# Fitting a minibinder to a basic, loop-rich surface

A surface crowded with arginine and lysine poses a chemical problem: its charges are well satisfied by water, so a partner must repay the cost of displacing that water. The site considered here, on a YlxR domain-containing protein from Meiothermus, combines such residues with extended loops and short stretches of strand. All structures and effects on binding below were computed, and none was tested by experiment.

Target sequence: MPGKHIPIRQCVACRTRRPKRELLRIVLGEAGPVIDPTGRRPGRGAYVCPDNPECWSEKKLRRFAGAKATELSQALRTLLEGLLPRPS

Starting binder, a helical protein of 91 residues: MSEERRRKVRMAIAYIDEIIRRIRAKEAREPGNPNYRGLAEDLEYIRRELAEHGMVPIENILDAREDIYTHDPEEGRKNEVNFVKILEILQ

Here is the predicted structure of the unmutated complex.
Amino acid sequence: MPGKHIPIRQCVACRTRRPKRELLRIVLGEAGPVIDPTGRRPGRGAYVCPDNPECWSEKKLRRFAGAKATELSQALRTLLEGLLPRPS
Amino acid sequence: MSEERRRKVRMAIAYIDEIIRRIRAKEAREPGNPNYRGLAEDLEYIRRELAEHGMVPIENILDAREDIYTHDPEEGRKNEVNFVKILEILQ
Repeated sequence: MPGKHIPIRQCVACRTRRPKRELLRIVLGEAGPVIDPTGRRPGRGAYVCPDNPECWSEKKLRRFAGAKATELSQALRTLLEGLLPRPS
Repeated sequence: MSEERRRKVRMAIAYIDEIIRRIRAKEAREPGNPNYRGLAEDLEYIRRELAEHGMVPIENILDAREDIYTHDPEEGRKNEVNFVKILEILQ
């Protein structure tokens, strides 16, 4: 019996395909990238893994964010770094 | 499945296929934007469920519509009539 569909999207950094609800949406606004946690901000967007710091690297984000990749990387680290599981 | 239901399913699939065609065209014109692939796949899932089972949860249709509008409002407006027809047919 088919149930509710679970949309799949691709992380722009590591290119892993995951359920949309597991990814964080980013939208390129006029003033630069905007993190869109609710997924409701209109506009061309992309998705990034919120649980893998390698996906927040400036280098991996440059394809999507271009010159704004440094700002996006810093914003993602600021938002997400304290939410990672501790390595102990 | 009844003959009437099969006819409704064929009609709904035709409207879905028009939306898929438009989204796939956008994907081809914007190859650096992977979201169009995902939007098209959501609709292809709905199409498959209708073809195989003659029904699909209405929320799958509403969610697909909203995701298109959010990513590309112009594309959402182009497909509004199609979504209205799909929902009317399948009620």

At the start, binder helices 2 and 3 lay against the target's N-terminal segment and its loop around R44. Every change below is in the binder.

## 1. T70->I

With T70->I, the predicted association with the target improved. In helix 3, isoleucine kept threonine's packing against target R40 and its backbone hydrogen bond to target G43, while binder E66 gained a salt bridge to R40. A more hydrophobic side chain plausibly suited the arginine's aliphatic stem. The change was carried forward.

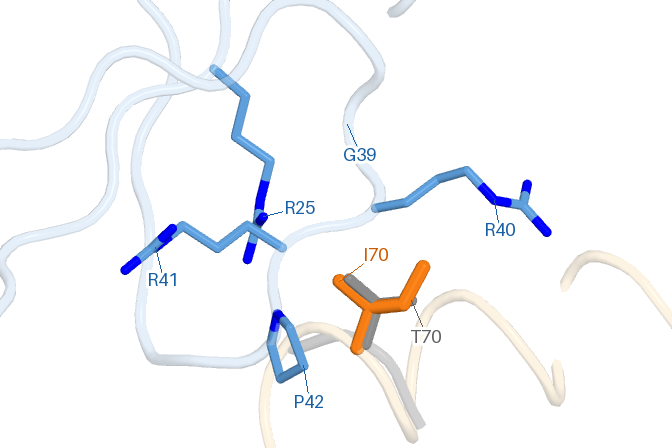
T70->I near target R40 and P42, with the old side chain gray, the new one orange and target residues blue. The close-ups each come from a single predicted structure, whose polar contacts are dashed; the description keeps to bonds found in a majority of the models.

## 2. P34->H + H53->Y

Carrying P34->H + H53->Y, the binder probably bound about as well as the best design so far. In helix 2, proline had grazed target Q10, whereas histidine found no steady partner. Tyrosine extended position 53's packing from target P2 to M1, but binder Y36 and H71 lost hydrogen bonds to the target. Neither change was kept.

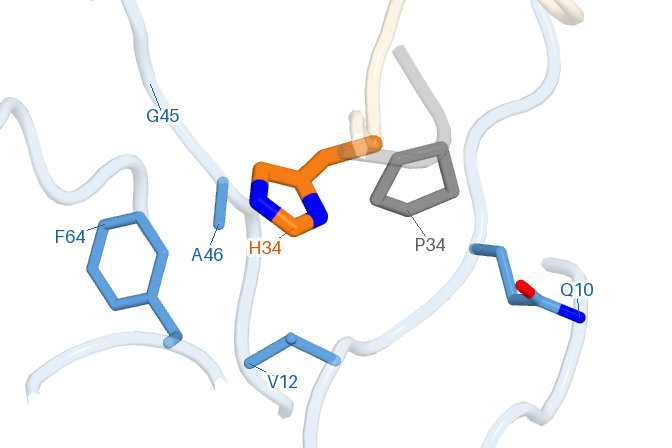
P34->H beside target Q10 and V12.

## 3. E30->S + D42->S

Variant E30->S + D42->S showed a large loss in predicted affinity and was dropped. Binder E30, in a loop, had paired with target R44; D42, in helix 2, had paired with target R9 and hydrogen-bonded to H5. The variant could not be placed reliably, so its contacts were unknown, though removing negative charge was a plausible cause.

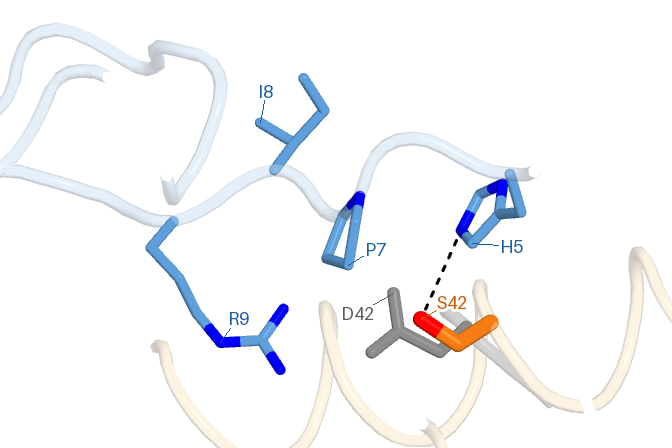
D42->S beside target H5, P7 and R9.

## 4. Y45->N + H71->W

Grafting Y45->N + H71->W onto the best design so far greatly loosened its modelled grip. Asparagine in helix 2 still packed on target H5. In helix 3, tryptophan lost histidine's hold on target R44 and G45, and the binder shifted position. The larger ring may not have fitted, but its effect was not isolated. Both were discarded.

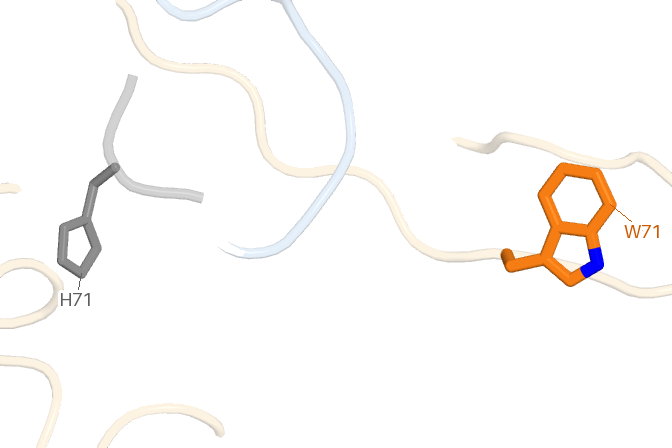
H71->W, with the old binder laid onto the new pose.

## 5. P34->H + P57->L

The predicted affinity conferred by P34->H + P57->L exceeded that of the best design so far. Histidine now packed on target Q10, and the loop's leucine lay against target G3 and K4, where proline had covered P2 and G3. Binder Y45 gained a hydrogen bond to G3's backbone and E59 a salt bridge to K4, outweighing, it seems, contacts lost by binder E49 and H71. Both changes were carried forward and shared the credit.

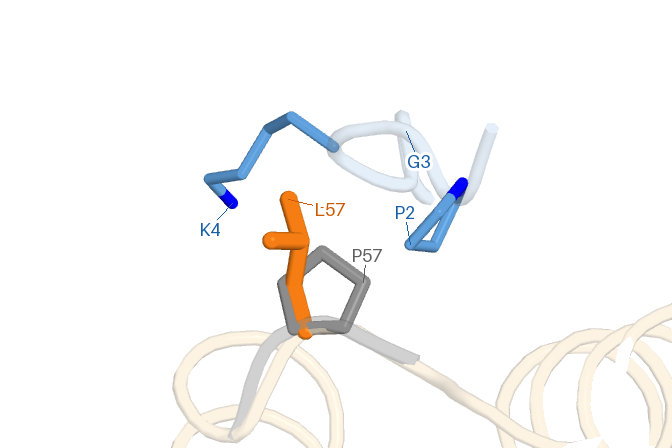
P57->L beside target P2, G3 and K4.

## 6. E30->Q + L39->R

With E30->Q + L39->R, the computed association deteriorated sharply, and the pair was dropped. Neutral glutamine gave up the salt bridge to target R44. Position 39, in helix 2, only brushed target R9 before and after, but now brought positive charge near it. Binder E59 also lost its pairing with target K4.

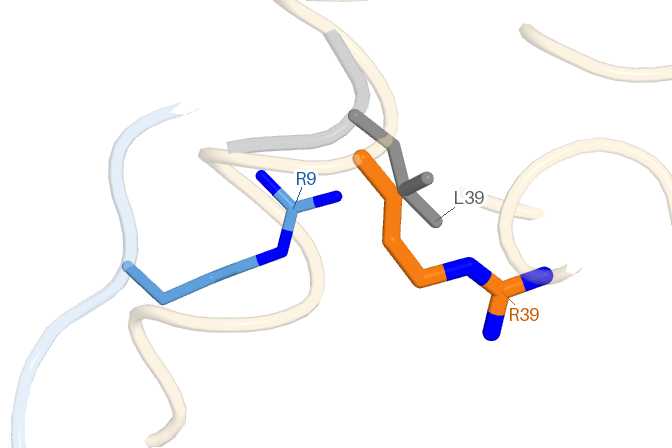
L39->R near target R9.

## 7. Y45->H + I70->Y

Carrying Y45->H + I70->Y, the binder was predicted to be much weaker, so neither was kept. Histidine still packed on target H5 but lost tyrosine's hydrogen bond to the G3 backbone, perhaps for lack of reach. Tyrosine at 70 added target P42 to the existing R40 packing; broader contact did not rescue the pair.

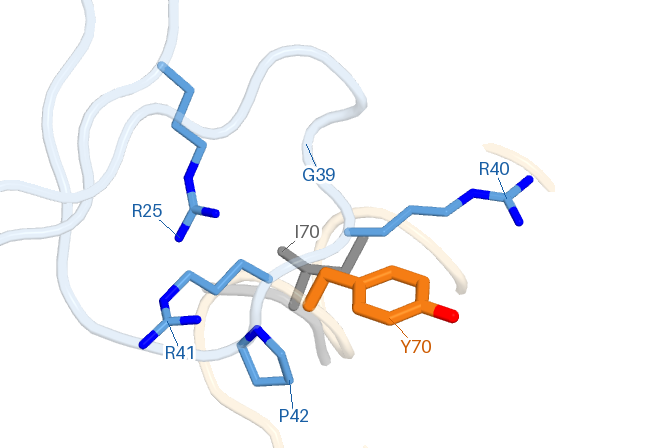
I70->Y beside target R40 and P42.

## 8. H34->L + M55->R

Variant H34->L + M55->R showed essentially no change in predicted affinity and was not adopted. Leucine extended position 34's packing from target Q10 to V12 and R15, while the loop's arginine lay on target P2 as methionine had. Binder H71 took over from N35 in contacting target Y47.

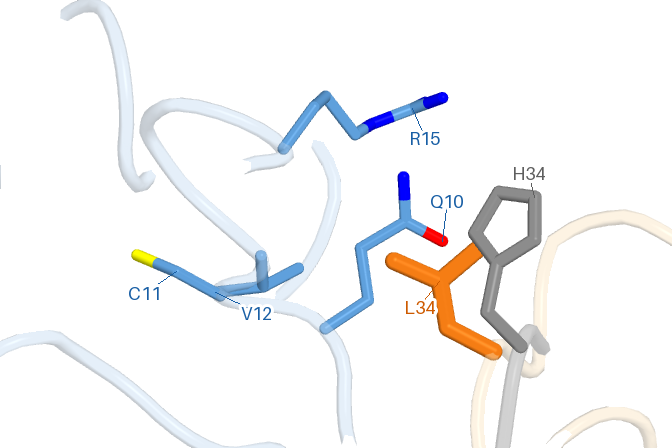
H34->L beside target Q10, V12 and R15.

## 9. V56->L

Grafting V56->L onto the best design so far left its modelled grip about the same. Either side chain at this loop position merely skimmed target P2, so the extra carbon apparently had little to do. Valine stayed.

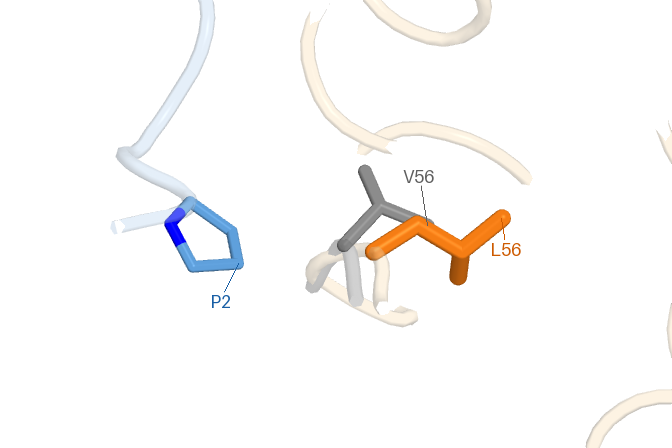
V56->L near target P2.

## 10. N35->E + H71->A

The computed affinity conferred by N35->E + H71->A surpassed that of the best design so far. In helix 2, glutamate kept asparagine's hydrogen bond to the target G45 backbone and its packing on Y47, adding a salt bridge to R25 and a hydrogen bond to Y47. Alanine largely gave up histidine's packing on target R44, possibly leaving room for the glutamate. Both were carried forward.

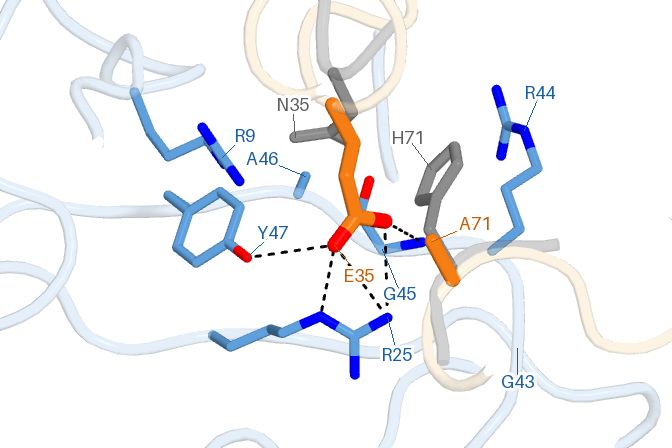
N35->E + H71->A around target R25, R44, G45 and Y47.

## 11. I70->E

With I70->E, the predicted association worsened greatly, and isoleucine stayed. The backbone bond to target G43 survived, but packing on R40 vanished without a salt bridge to replace it, and binder E30 lost its pairing with target R44. Even beside an arginine, this position seemed to need hydrophobic contact more than charge.

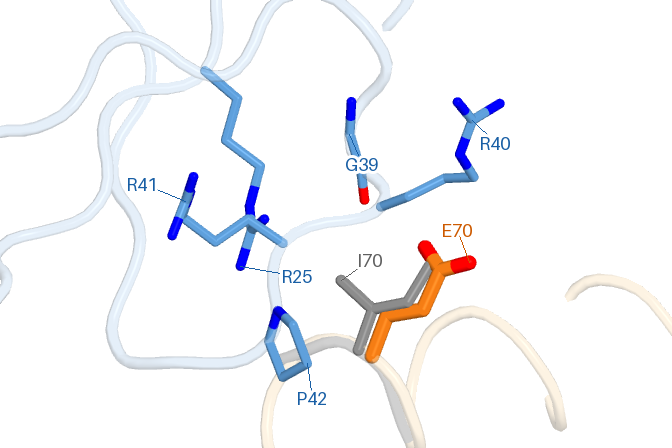
I70->E near target R40 and P42.

## 12. E35->L

Carrying E35->L, the binder was probably weaker, so glutamate was retained. Leucine lost the salt bridge to target R25 and the hydrogen bonds to G45 and Y47, remaining only at the fringe of those last two residues. This single change suggested that the carboxylate mattered in its own right.

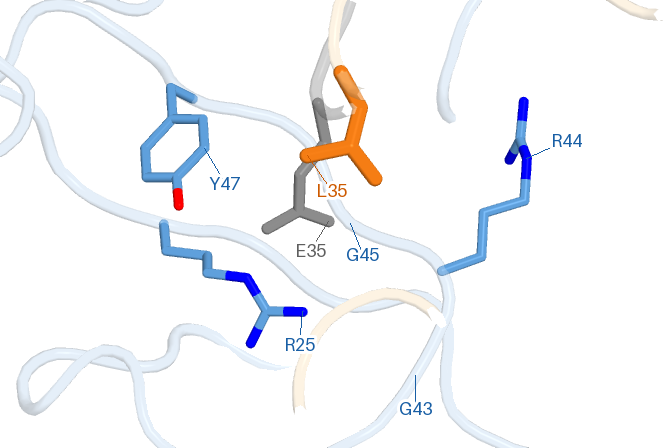
E35->L near target R25, G45 and Y47.

## 13. E3->A + H53->Y

Variant E3->A + H53->Y showed a steep fall in predicted affinity and was discarded. Binder E3, in helix 1, had no steady target contact, while H53 by now hydrogen-bonded to the target M1 backbone. No trustworthy arrangement of the complex emerged, leaving the cause uncertain.

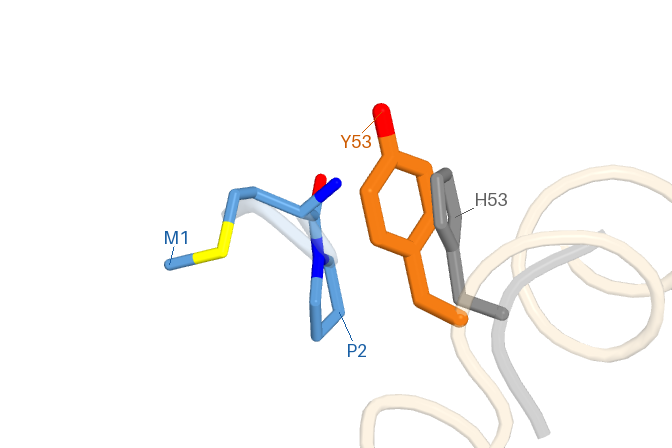
H53->Y near target M1 and P2, with the variant laid onto the earlier design's pose.

## 14. H53->Y + M55->A

Grafting H53->Y + M55->A onto the best design so far markedly loosened its predicted grip, and both were dropped. Tyrosine traded the hydrogen bond to target M1 for packing on M1 and P2, alanine nearly lost touch with P2, and binder E66 parted from target R40. Tyrosine had been tolerated in design 2, where there was no M1 bond to lose, so any penalty probably depended on context.

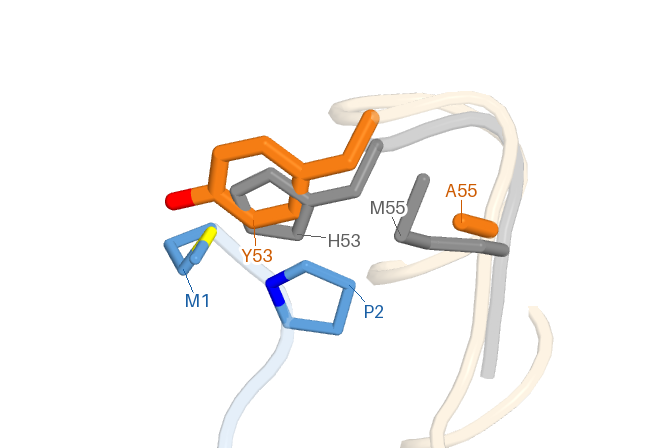
H53->Y + M55->A near target M1 and P2, with the old binder laid onto the new pose.

## 15. E30->D + D63->E

The modelled affinity conferred by E30->D + D63->E roughly equalled that of the best design so far, which remained in place. Position 30 kept its salt bridge to target R44, and position 63, in helix 3, kept its own to K4. Here charge seemed to matter more than length.

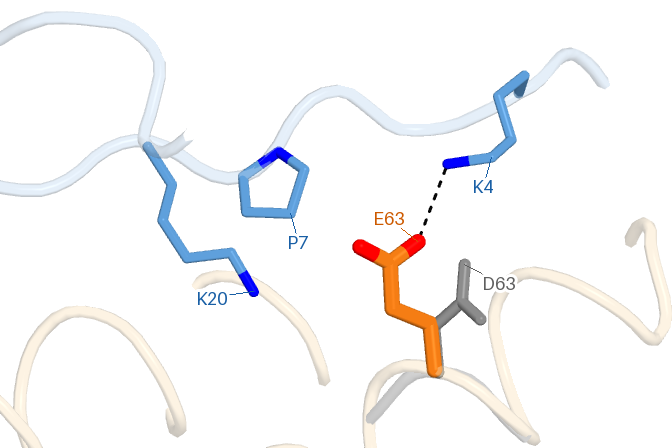
D63->E near target K4, P7 and K20.

## 16. G32->D + A71->N

With G32->D + A71->N, the predicted association declined, and neither was kept. Loop position 32 had no steady target contact in either form. Asparagine hydrogen-bonded to target R25, which alanine had only grazed, but binder E35 lost its bond to target G45. Crowding of E35, or the loss of a flexible glycine, could have been responsible.

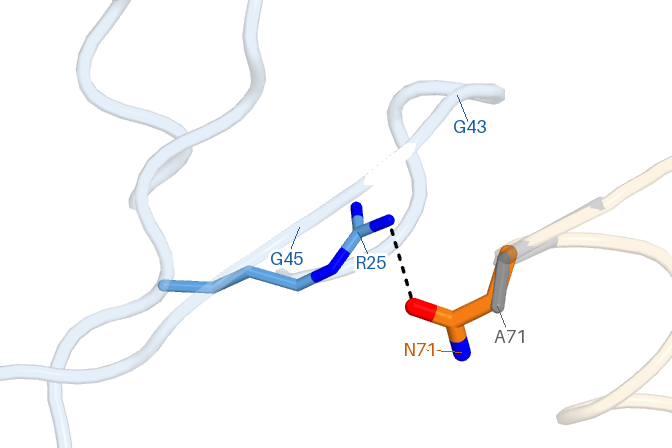
A71->N beside target R25, G43 and G45.

## 17. L39->W

Carrying L39->W, the binder was expected to be far weaker, so leucine stayed. Both residues made only glancing contact with target R9, and the interface offered no clear explanation. Since arginine here had also accompanied a large loss, leucine may have supported the binder's own packing.

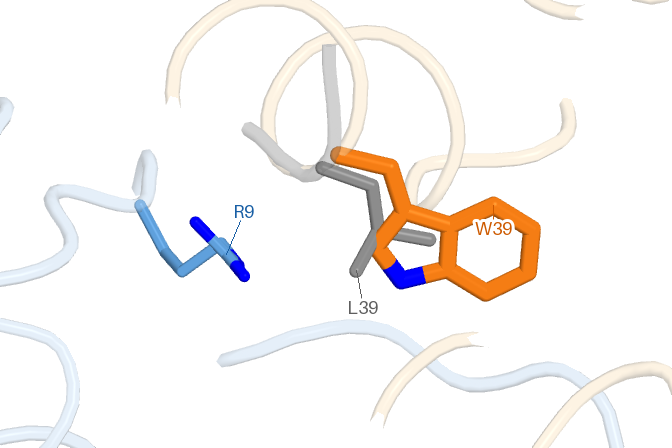
L39->W near target R9.

## 18. E30->D + N79->T

Variant E30->D + N79->T showed a large loss in computed affinity and was dropped. Aspartate still paired with target R44, and position 79, in helix 4, had no steady target contact either way. Yet binder E66 switched from target R40 to R9, D67 lost R9, and E35 lost its hydrogen bond to Y47. Because E30->D had been tolerated in design 15, an indirect effect of N79->T seemed possible.

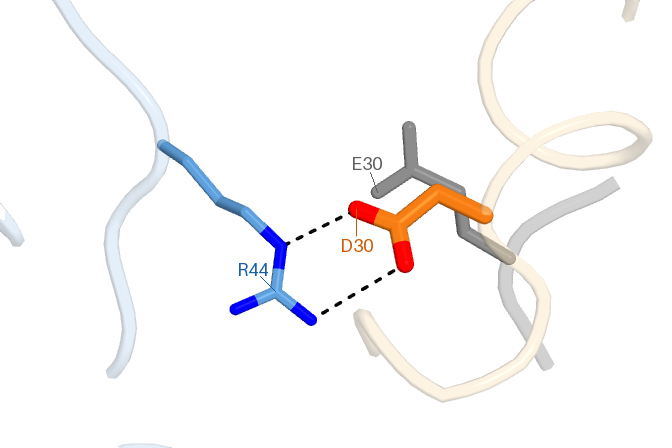
E30->D beside target R44.

## What the predictions favor

The overall best was design 10, combining P34->H + N35->E + P57->L + T70->I + H71->A. It was predicted to bind far better than the starting binder, with a confidently modelled interface.

Final sequence: MSEERRRKVRMAIAYIDEIIRRIRAKEAREPGNHEYRGLAEDLEYIRRELAEHGMVLIENILDAREDIYIADPEEGRKNEVNFVKILEILQ

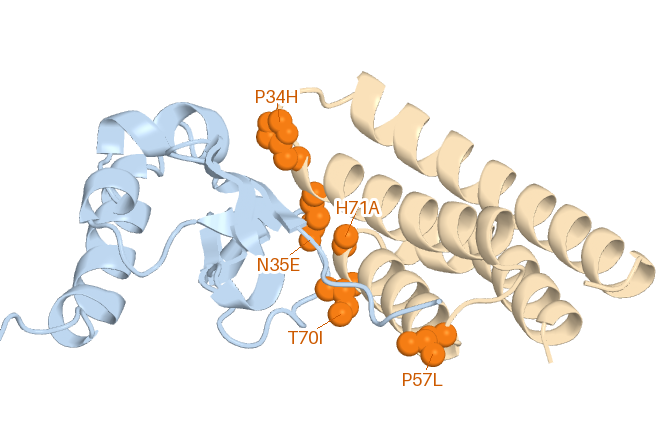
The final complex, with the target pale blue, the binder pale orange and the changed side chains as orange spheres.

The predictions favored carboxylates placed to meet particular target partners, notably binder E35 at R25, G45 and Y47, an acid at 30 facing R44, and D42 at R9 and H5. Binder E41, E59, D63, E66 and D67 completed the charge network. Position 70 instead favored hydrophobic isoleucine against target R40, with small alanine beside it at 71. Along the target's N-terminal segment, the best model used binder Y45, H53 and N60 for hydrogen bonds to the backbone, and M55 and L57 for packing.

The clearest things to avoid were glutamate at 70, leucine at 35 and tryptophan at 39. Paired changes also cautioned, less decisively, against neutralizing 30 or 42, shortening Y45, replacing H53 or enlarging A71.